# Side-chain replacements in an antibody Fv directed at a DUF5329 protein

The target was a DUF5329 domain-containing protein from Pseudoalteromonas.

Target sequence: MKFYLVMFILLNATYSLKSIASTAAEIQHLLTFIEMSHCQYERNGSLHSAYDAKQHISKKYHYYQDDIESAEDFIRLTASKSSLSGKPYLIHCRNSKPTKSSEWLLLELKAFRKQKK

Starting Fv, with heavy (HC) and light (LC) chains each numbered sequentially: VH: EVQLQESGPSLVKPSQTLSLTCSVTGDSSRVPGWSWIRKFPGNKLEYMGYITYQGDTVYHPSLKSRISITRDTSKNQYYLQLNSVTTEDTATYYCASALLDVWGAGTTVTVSS VL: DIVLTQSPATLSVTPGDSVSLSCRASQSVYGFLHWYQQKSHESPRLLIKYASTLNSGIPSRFSGSGSGTDFTLSINSVETEDFGMYFCQQSWSRPYTFGGGTKLEIK

In silico complex, binder last:
Amino acid sequence: MKFYLVMFILLNATYSLKSIASTAAEIQHLLTFIEMSHCQYERNGSLHSAYDAKQHISKKYHYYQDDIESAEDFIRLTASKSSLSGKPYLIHCRNSKPTKSSEWLLLELKAFRKQKK
Amino acid sequence: EVQLQESGPSLVKPSQTLSLTCSVTGDSSRVPGWSWIRKFPGNKLEYMGYITYQGDTVYHPSLKSRISITRDTSKNQYYLQLNSVTTEDTATYYCASALLDVWGAGTTVTVSS
Amino acid sequence: DIVLTQSPATLSVTPGDSVSLSCRASQSVYGFLHWYQQKSHESPRLLIKYASTLNSGIPSRFSGSGSGTDFTLSINSVETEDFGMYFCQQSWSRPYTFGGGTKLEIK
Repeated sequence: MKFYLVMFILLNATYSLKSIASTAAEIQHLLTFIEMSHCQYERNGSLHSAYDAKQHISKKYHYYQDDIESAEDFIRLTASKSSLSGKPYLIHCRNSKPTKSSEWLLLELKAFRKQKK
Repeated sequence: EVQLQESGPSLVKPSQTLSLTCSVTGDSSRVPGWSWIRKFPGNKLEYMGYITYQGDTVYHPSLKSRISITRDTSKNQYYLQLNSVTTEDTATYYCASALLDVWGAGTTVTVSS
Repeated sequence: DIVLTQSPATLSVTPGDSVSLSCRASQSVYGFLHWYQQKSHESPRLLIKYASTLNSGIPSRFSGSGSGTDFTLSINSVETEDFGMYFCQQSWSRPYTFGGGTKLEIK
């Protein structure tokens, strides 16, 4: 009984460490993807450059660090909507209809995970 | 895996244009952009600028009047032009992925009469 | 521009020693600080990204810490292949900048 409990704990510990490292890499990729886009972020009706958006989202990331356990948590807490107004962030790219920042980043996360297989 | 190789002249005269090519091989389909970096004598590194996967450029302000970074996506090649060079542009030039996790071998360019 | 000041400029050690290299930013770069190694006649090699994340393929004797303005690269039990130049780099504020480097050399 004690023997099996130790094996289970060790397995979960190694899994958690890999998940944390993978999560950090995924978040770092998404921040780079935002900056390199050339898309404008709409926050509360105002347009901001991709560079300004990267900086804003990064400040929110520092604020919410302890609550972020996945790249999906990062997207939800920092890059989806205004904390004050609740309005969703919209992405304005050339030759595209505006889309929600959350949907845009989740698609990129999926593509990044496929590339990393 | 992505691999990068710089090519171009090793000697350029003052007032001329330095032109370098970065040739990219391997799977680069998800790389968000490409950077040019140079290392001066004395081990000082300078981030010169980058080009995004959509073709947008960002340049170091001190170089903005002289630098051009361009691409040919059909050849998977990225180009650096630096106009009106002086001896102070003598350096080893590197191309790298935008995250600076993959670097080319570097090419040393001497600007001299 | 954000100035990154690395210290010491030169660090002389014997293989097996543990060392710490400092990088100080002139203003906060938050966690957007990266560490590179460059050996003689080689291109730079990314060691640590975003202050503390070990890059793939880098030995676990390398580690990074810090946030804001003060950052440290640590090498546990230096090996002979670790001698060379070490640079920090910030990607928070344009223009992105490098530190002046620390030379790690054999005593």

Nothing was measured: all structures and effects on binding were computational predictions.

## CDR-L1 and the heavy-chain contacts with the target helices

The LC F32W candidate was built from the starting design and was predicted to be a much stronger binder. In CDR-L1, Phe32 had rested against target Lys54 and Ser58. Tryptophan kept both contacts, reached target Leu31 and formed a hydrogen bond with Ser58. The larger indole probably covered this helical surface more fully. This candidate became the incumbent, the best design so far and the base for further replacements.

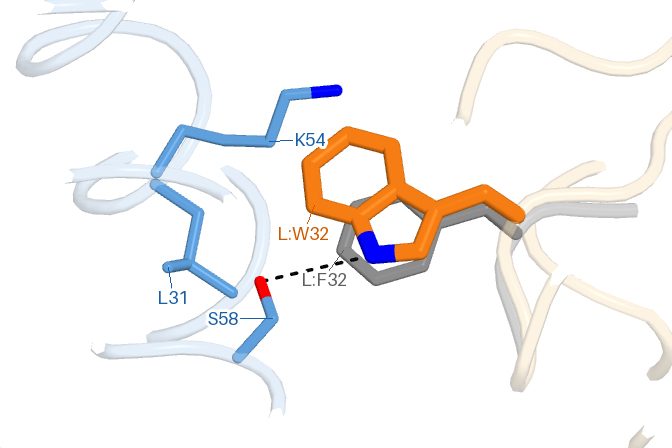
LC F32W, with the old side chain in gray, the new one in orange, and target Leu31, Lys54 and Ser58 in blue. Throughout, dashed lines are the polar contacts of just the one model drawn; some don't hold up in repeat predictions, and the text doesn't count them.

Modelling HC R30F/L99Y suggested far poorer binding than the incumbent's. In CDR-H1, Phe30 still lay against target Gln115 but could not reproduce arginine's salt bridge to target Glu108. In CDR-H3, Tyr99 kept leucine's contact with target Thr32 and added a hydrogen bond to target His29. Elsewhere, LC Trp92 drew away from target Ser58. Either the lost charge pair or the extra bulk at HC position 99 could have been responsible.

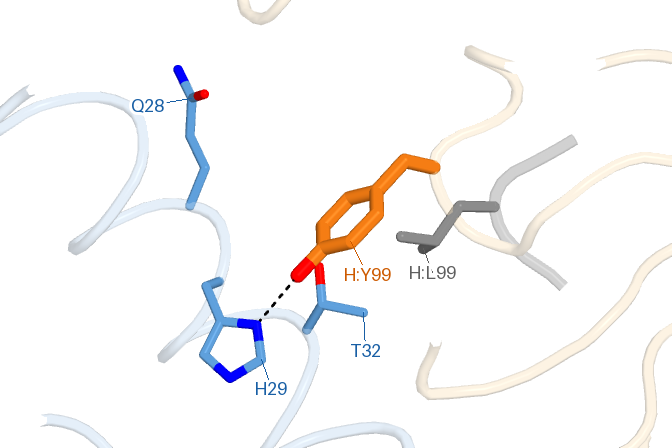
HC L99Y with target Gln28, His29 and Thr32.

## The light-chain loops and the region around target Glu35

Introduced into the incumbent, LC R94T gave a predicted affinity that was severely compromised. Arg94 of CDR-L3 had formed a salt bridge with target Glu35, lain against target Tyr51 and made a backbone hydrogen bond to it. The candidate could not be placed reliably on the target, so its contacts were unknown. A short, β-branched side chain may have been a poor substitute for arginine's long aliphatic stem.

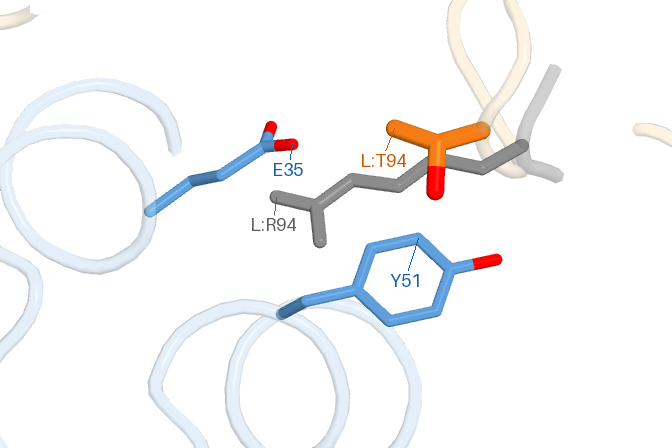
LC R94T, laid onto the earlier design's pose, with target Glu35 and Tyr51.

The computed effect of LC Y30F/Y96R on binding, judged against the incumbent, was a reduction. LC Phe30 met target Lys59 and His62 as tyrosine had, while LC Arg96 turned a hydrogen bond to target Glu35 into a salt bridge. However, hydrogen bonds were lost between LC Thr53 and target Gln28, and between the LC Trp92 backbone and target Gln55. Another arginine near LC Arg94 may have unsettled the loop, although neither replacement was examined alone.

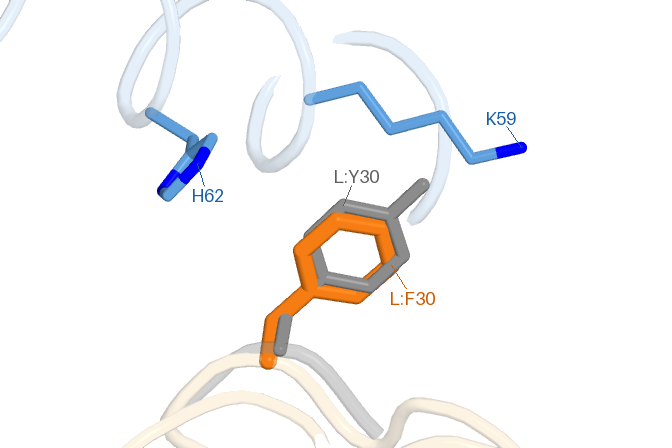
LC Y30F with target Lys59 and His62.

In the HC D56N candidate, predicted binding was essentially preserved. Asp56 of CDR-H2 had touched His38 and paired with Arg94, both in target loops. The similarly sized but neutral asparagine kept the histidine contact and gave up the salt bridge, which therefore seemed to contribute little. The incumbent was retained.

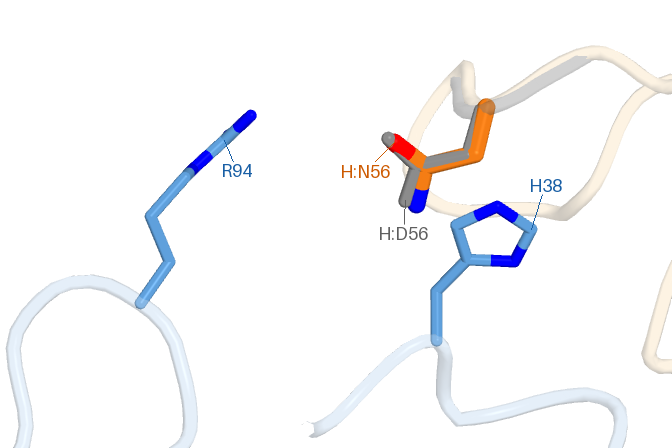
HC D56N with target His38 and Arg94.

The LC W32E/W92N candidate, built from the incumbent, was predicted to be a much weaker binder. Between them, the two tryptophans had covered target Leu31, Lys54, Gln55, Ser58 and Lys59. With smaller polar residues in their place, no dependable binding orientation emerged. Despite its lysines, this patch appeared to favor broad rings, which can lie along the hydrocarbon portions of long side chains. The cost of each replacement could not be separated.

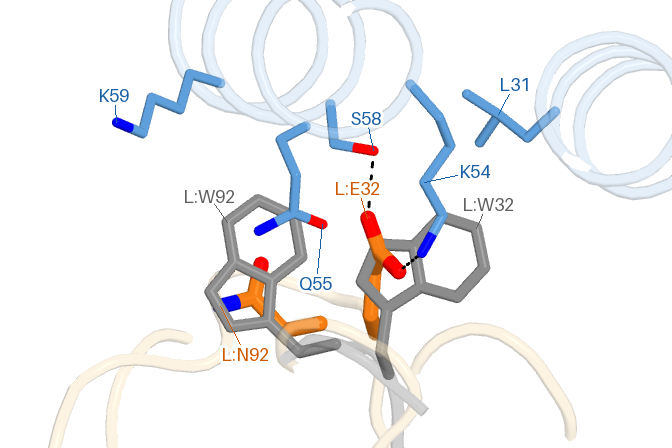
LC W32E/W92N with target Leu31, Lys54, Gln55, Ser58 and Lys59.

## The heavy-chain loops and neighboring CDR-L3

Evaluating HC R30Y/L99W in the model suggested far poorer binding. HC Tyr30 hydrogen-bonded to target His29, Glu108 and the Phe112 backbone, and nestled among His29, Ala111, Phe112 and Gln115. HC Trp99 added target His29 to the existing Thr32 contact. As with HC R30F/L99Y, the salt bridge to Glu108 was gone and position 99 was enlarged. The richer contacts apparently did not compensate for one or both changes.

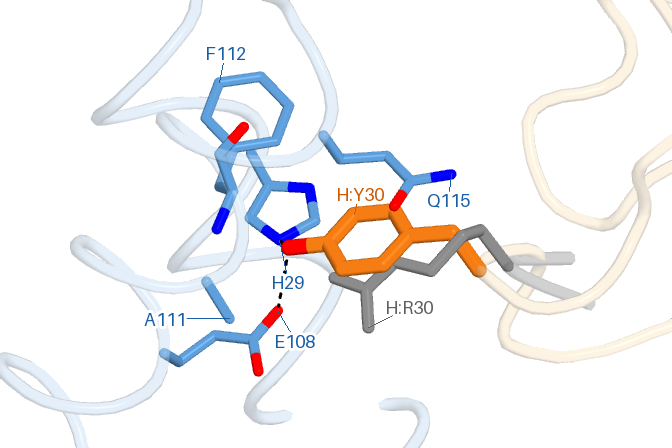
HC R30Y with target His29, Glu108, Ala111, Phe112 and Gln115.

Placed in the incumbent, LC S91E gave a sharply lower computed affinity. This CDR-L3 position kept its backbone hydrogen bond to target Lys54, but the new carboxylate sat close to target Glu35. Adjacent LC Trp92 lost its backbone bond to Lys54 and its contact with target Ser58. Repulsion between the acids plausibly outweighed new hydrogen bonds from HC Tyr50 to Glu35 and from LC Tyr96 to Lys54.

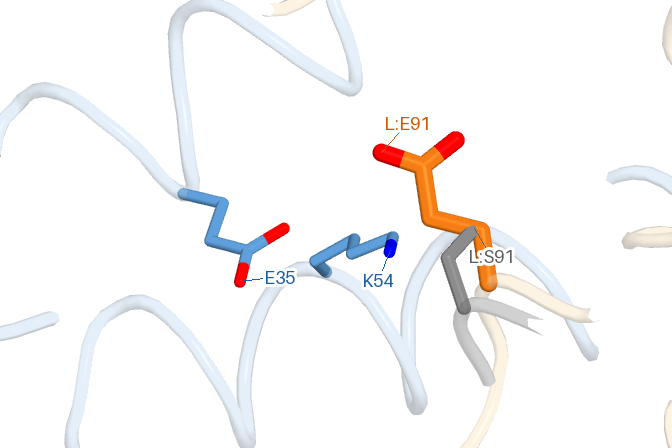
LC S91E with target Glu35 and Lys54.

The predicted effect of HC Y50T, relative to the incumbent, was a large reduction in binding. The CDR-H2 tyrosine had pressed against target Met36, which threonine scarcely reached, and the hydrogen bond from LC Thr53 to target Gln28 also disappeared. Methionine associates well with aromatic rings, and leaving it less covered probably contributed to the decline.

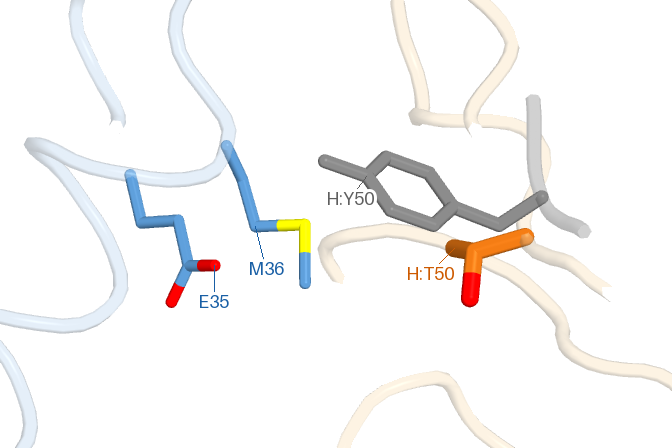
HC Y50T with target Glu35 and Met36.

For LC S93Y, modelled binding was greatly diminished. Both serine and tyrosine only grazed target Tyr51 and Gln55, so direct contacts did not explain the result. Neighboring LC Trp92, however, traded its backbone hydrogen bond to target Lys54 for one to Tyr51 and lost contact with target Lys59. The bulky ring may have acted indirectly by shifting CDR-L3.

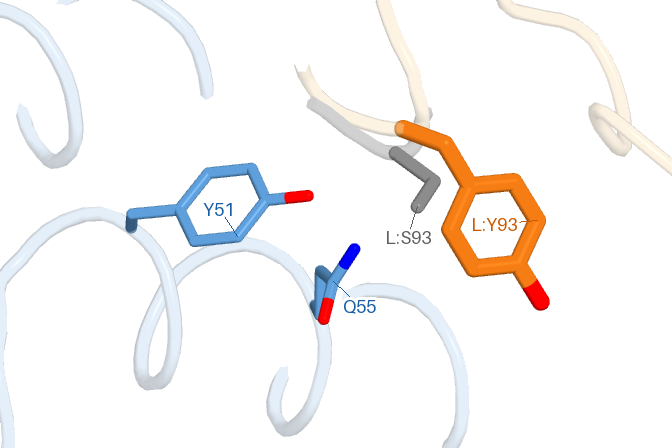
LC S93Y with target Tyr51 and Gln55.

## CDR-H2 and the light-chain face

The HC T52V/LC Y30L candidate was derived from the incumbent and was predicted to be the stronger binder. In CDR-H2, Thr52 had only brushed target Met36 and His38, whereas the nonpolar valine settled against His38. LC Leu30 contacted target Ser58 in place of Lys59 and His62.

Hydrogen bonds also appeared from HC Tyr50 to target His38 and from HC Gln54 to the target Ser37 backbone. LC Tyr96 gained contact with target Tyr51, while LC Tyr50 lost a hydrogen bond to target Thr32. Closer seating of CDR-H2 was a plausible explanation, but neither replacement could be credited alone. Both were carried forward in the new incumbent.

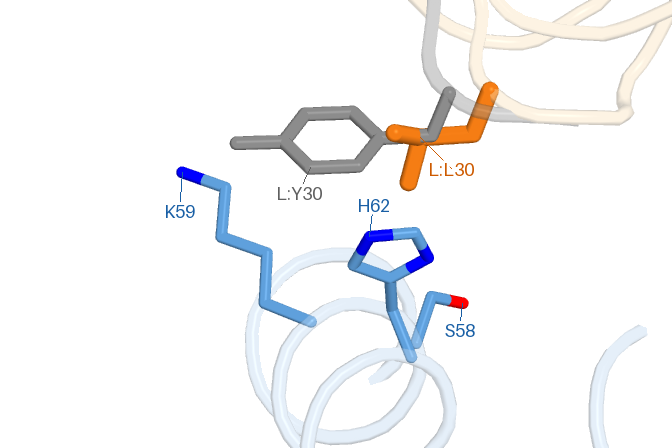
LC Y30L with target Ser58, Lys59 and His62.

Modelling LC Y96V suggested roughly unchanged binding, and the incumbent stood. The tyrosine had hydrogen-bonded to target Glu35 and touched target Tyr51, whereas valine made no persistent contact. The salt bridge from LC Arg94 to Glu35 also lapsed, as did hydrogen bonds from HC Gln54 to target Ser37 and from LC Trp92 to target Gln55. LC Tyr50 regained its bond to target Thr32. Tolerance of these losses implied that polar contacts with Glu35 added little net stability.

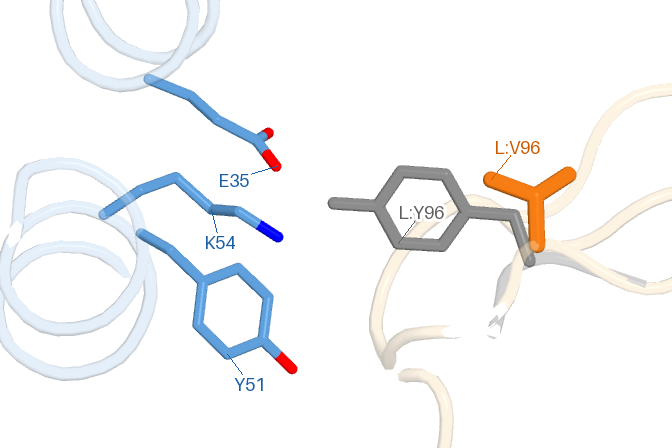
LC Y96V with target Glu35, Tyr51 and Lys54.

Introduced into CDR-L2, LC T53M gave an improved predicted affinity. Threonine had offered a hydrogen bond to target Gln28, while methionine stretched across target Ala24, Ala25 and Gln28. Alanines leave room on a helix surface, and covering them with a flexible, nonpolar side chain was probably worth more than the lost bond. This candidate became the incumbent.

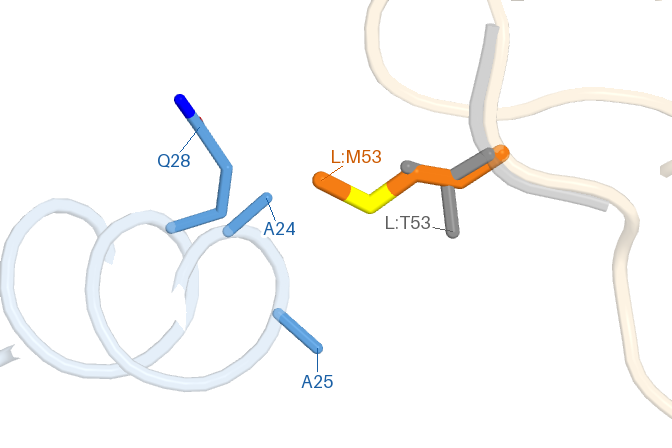
LC T53M with target Ala24, Ala25 and Gln28.

## CDR-L3 and its border with CDR-H2

The computed effect of LC R94L on binding, judged against the new incumbent, was neutral, and it was not adopted. Leucine gave up the salt bridge to target Glu35 but kept both the packing and the backbone hydrogen bond with target Tyr51. Contacts of HC Leu99 with target Met36 and of LC Tyr96 with Tyr51 were also lost. The positive charge thus appeared dispensable in this background.

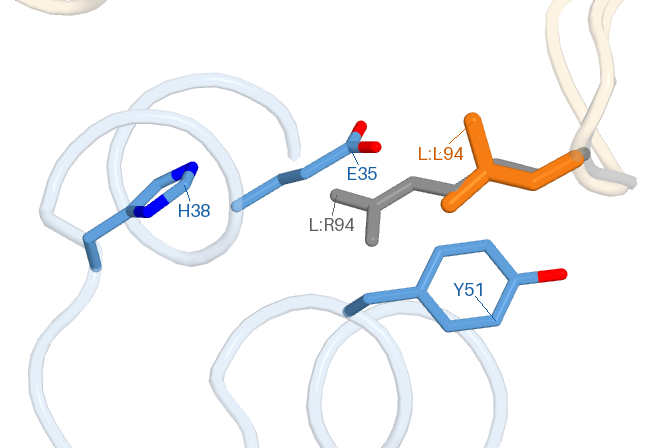
LC R94L with target Glu35, His38 and Tyr51.

With LC R94G, predicted binding was diminished. Glycine retained the backbone hydrogen bond and incurred the same losses as leucine, but it also left no side chain against target Tyr51. The comparison pointed to that packing as the useful contribution of LC position 94, although glycine's flexibility may have added to the cost.

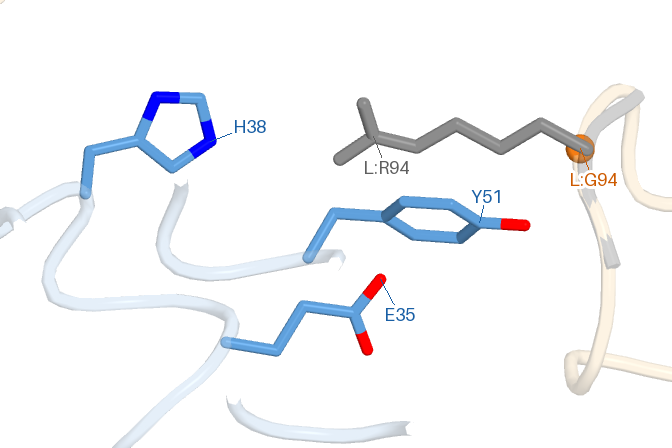
LC R94G with target Glu35, His38 and Tyr51.

The LC S91D/W92F candidate was made from the incumbent and was computed to be the weaker binder. Both positions kept their backbone hydrogen bonds, but LC Phe92 lay against only target Gln55, where tryptophan had also covered Lys54, Ser58 and Lys59. Smaller gains and losses occurred elsewhere, including a restored hydrogen bond from LC Trp32 to target Ser58. The smaller ring, the added acid or both may have been responsible.

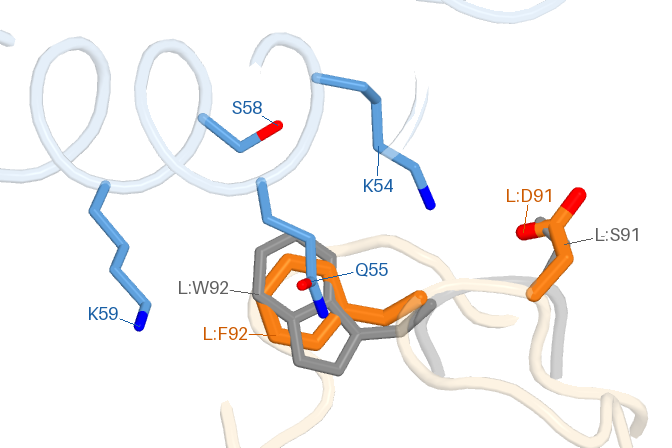
LC S91D/W92F with target Lys54, Gln55, Ser58 and Lys59.

Calculations on LC S93N suggested little change in binding, so serine was kept. Asparagine formed a hydrogen bond to target Gln55, which serine had hardly touched. Unlike tyrosine, it left the contacts of LC Trp92 intact. The new bond probably did little more than replace bonds to water.

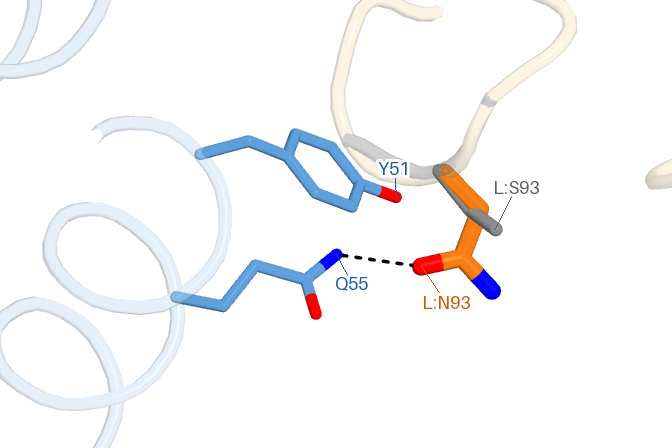
LC S93N with target Tyr51 and Gln55.

The predicted effect of HC Y50R, compared with the incumbent, was a reduction in binding. Arginine still reached target Met36 and gained a salt bridge with target Glu35, but it lost tyrosine's packing and hydrogen bond with target His38. LC Trp32 and LC Tyr50 no longer packed against target Thr32, though the latter gained a hydrogen bond there, and LC Trp92 lost its backbone bond to target Gln55. A ring spanning Met36 and His38 seemed more valuable than the charge pair.

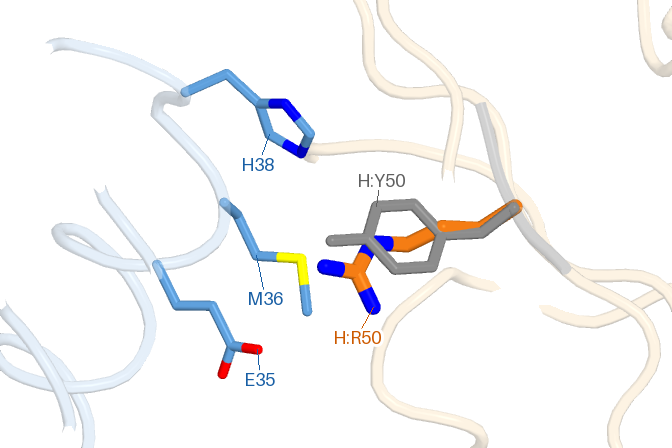
HC Y50R with target Glu35, Met36 and His38.

## The interface as a whole

The best design carried HC T52V and LC Y30L/F32W/T53M, and was predicted to bind far better than the starting Fv.

Final sequence: VH: EVQLQESGPSLVKPSQTLSLTCSVTGDSSRVPGWSWIRKFPGNKLEYMGYIVYQGDTVYHPSLKSRISITRDTSKNQYYLQLNSVTTEDTATYYCASALLDVWGAGTTVTVSS VL: DIVLTQSPATLSVTPGDSVSLSCRASQSVLGWLHWYQQKSHESPRLLIKYASMLNSGIPSRFSGSGSGTDFTLSINSVETEDFGMYFCQQSWSRPYTFGGGTKLEIK

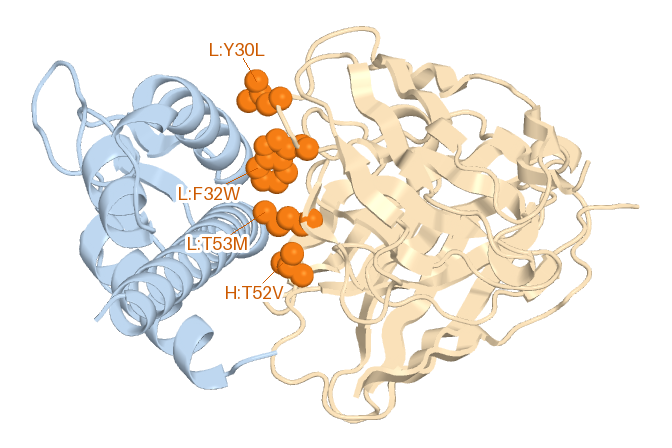
The final complex, with the target in pale blue, the binder in pale orange and the side chains that differ from the start as orange spheres.

Overall, the predictions favored aromatic and aliphatic coverage of the target helices. On the LC, this meant tryptophans at positions 32 and 92 over target Leu31 and the Lys54 to Lys59 stretch, methionine at 53 over target Ala24 and Ala25, and arginine or leucine at 94 against target Tyr51. On the HC, it meant tyrosine at 50 across target Met36 and His38. HC Val52 with LC Leu30 was supported only as a pair, as was keeping HC Arg30, the partner of target Glu108, with HC Leu99.

The predictions disfavored an acid at LC 91, a bulky ring at LC 93, threonine or glycine at LC 94, a short side chain at HC 50, and aromatics at HC 30 and 99 together. HC Asn56, LC Asn93 and LC Val96 were each tolerated without benefit. Added hydrogen bonds and salt bridges, particularly to target Glu35, were no assurance of stronger predicted binding.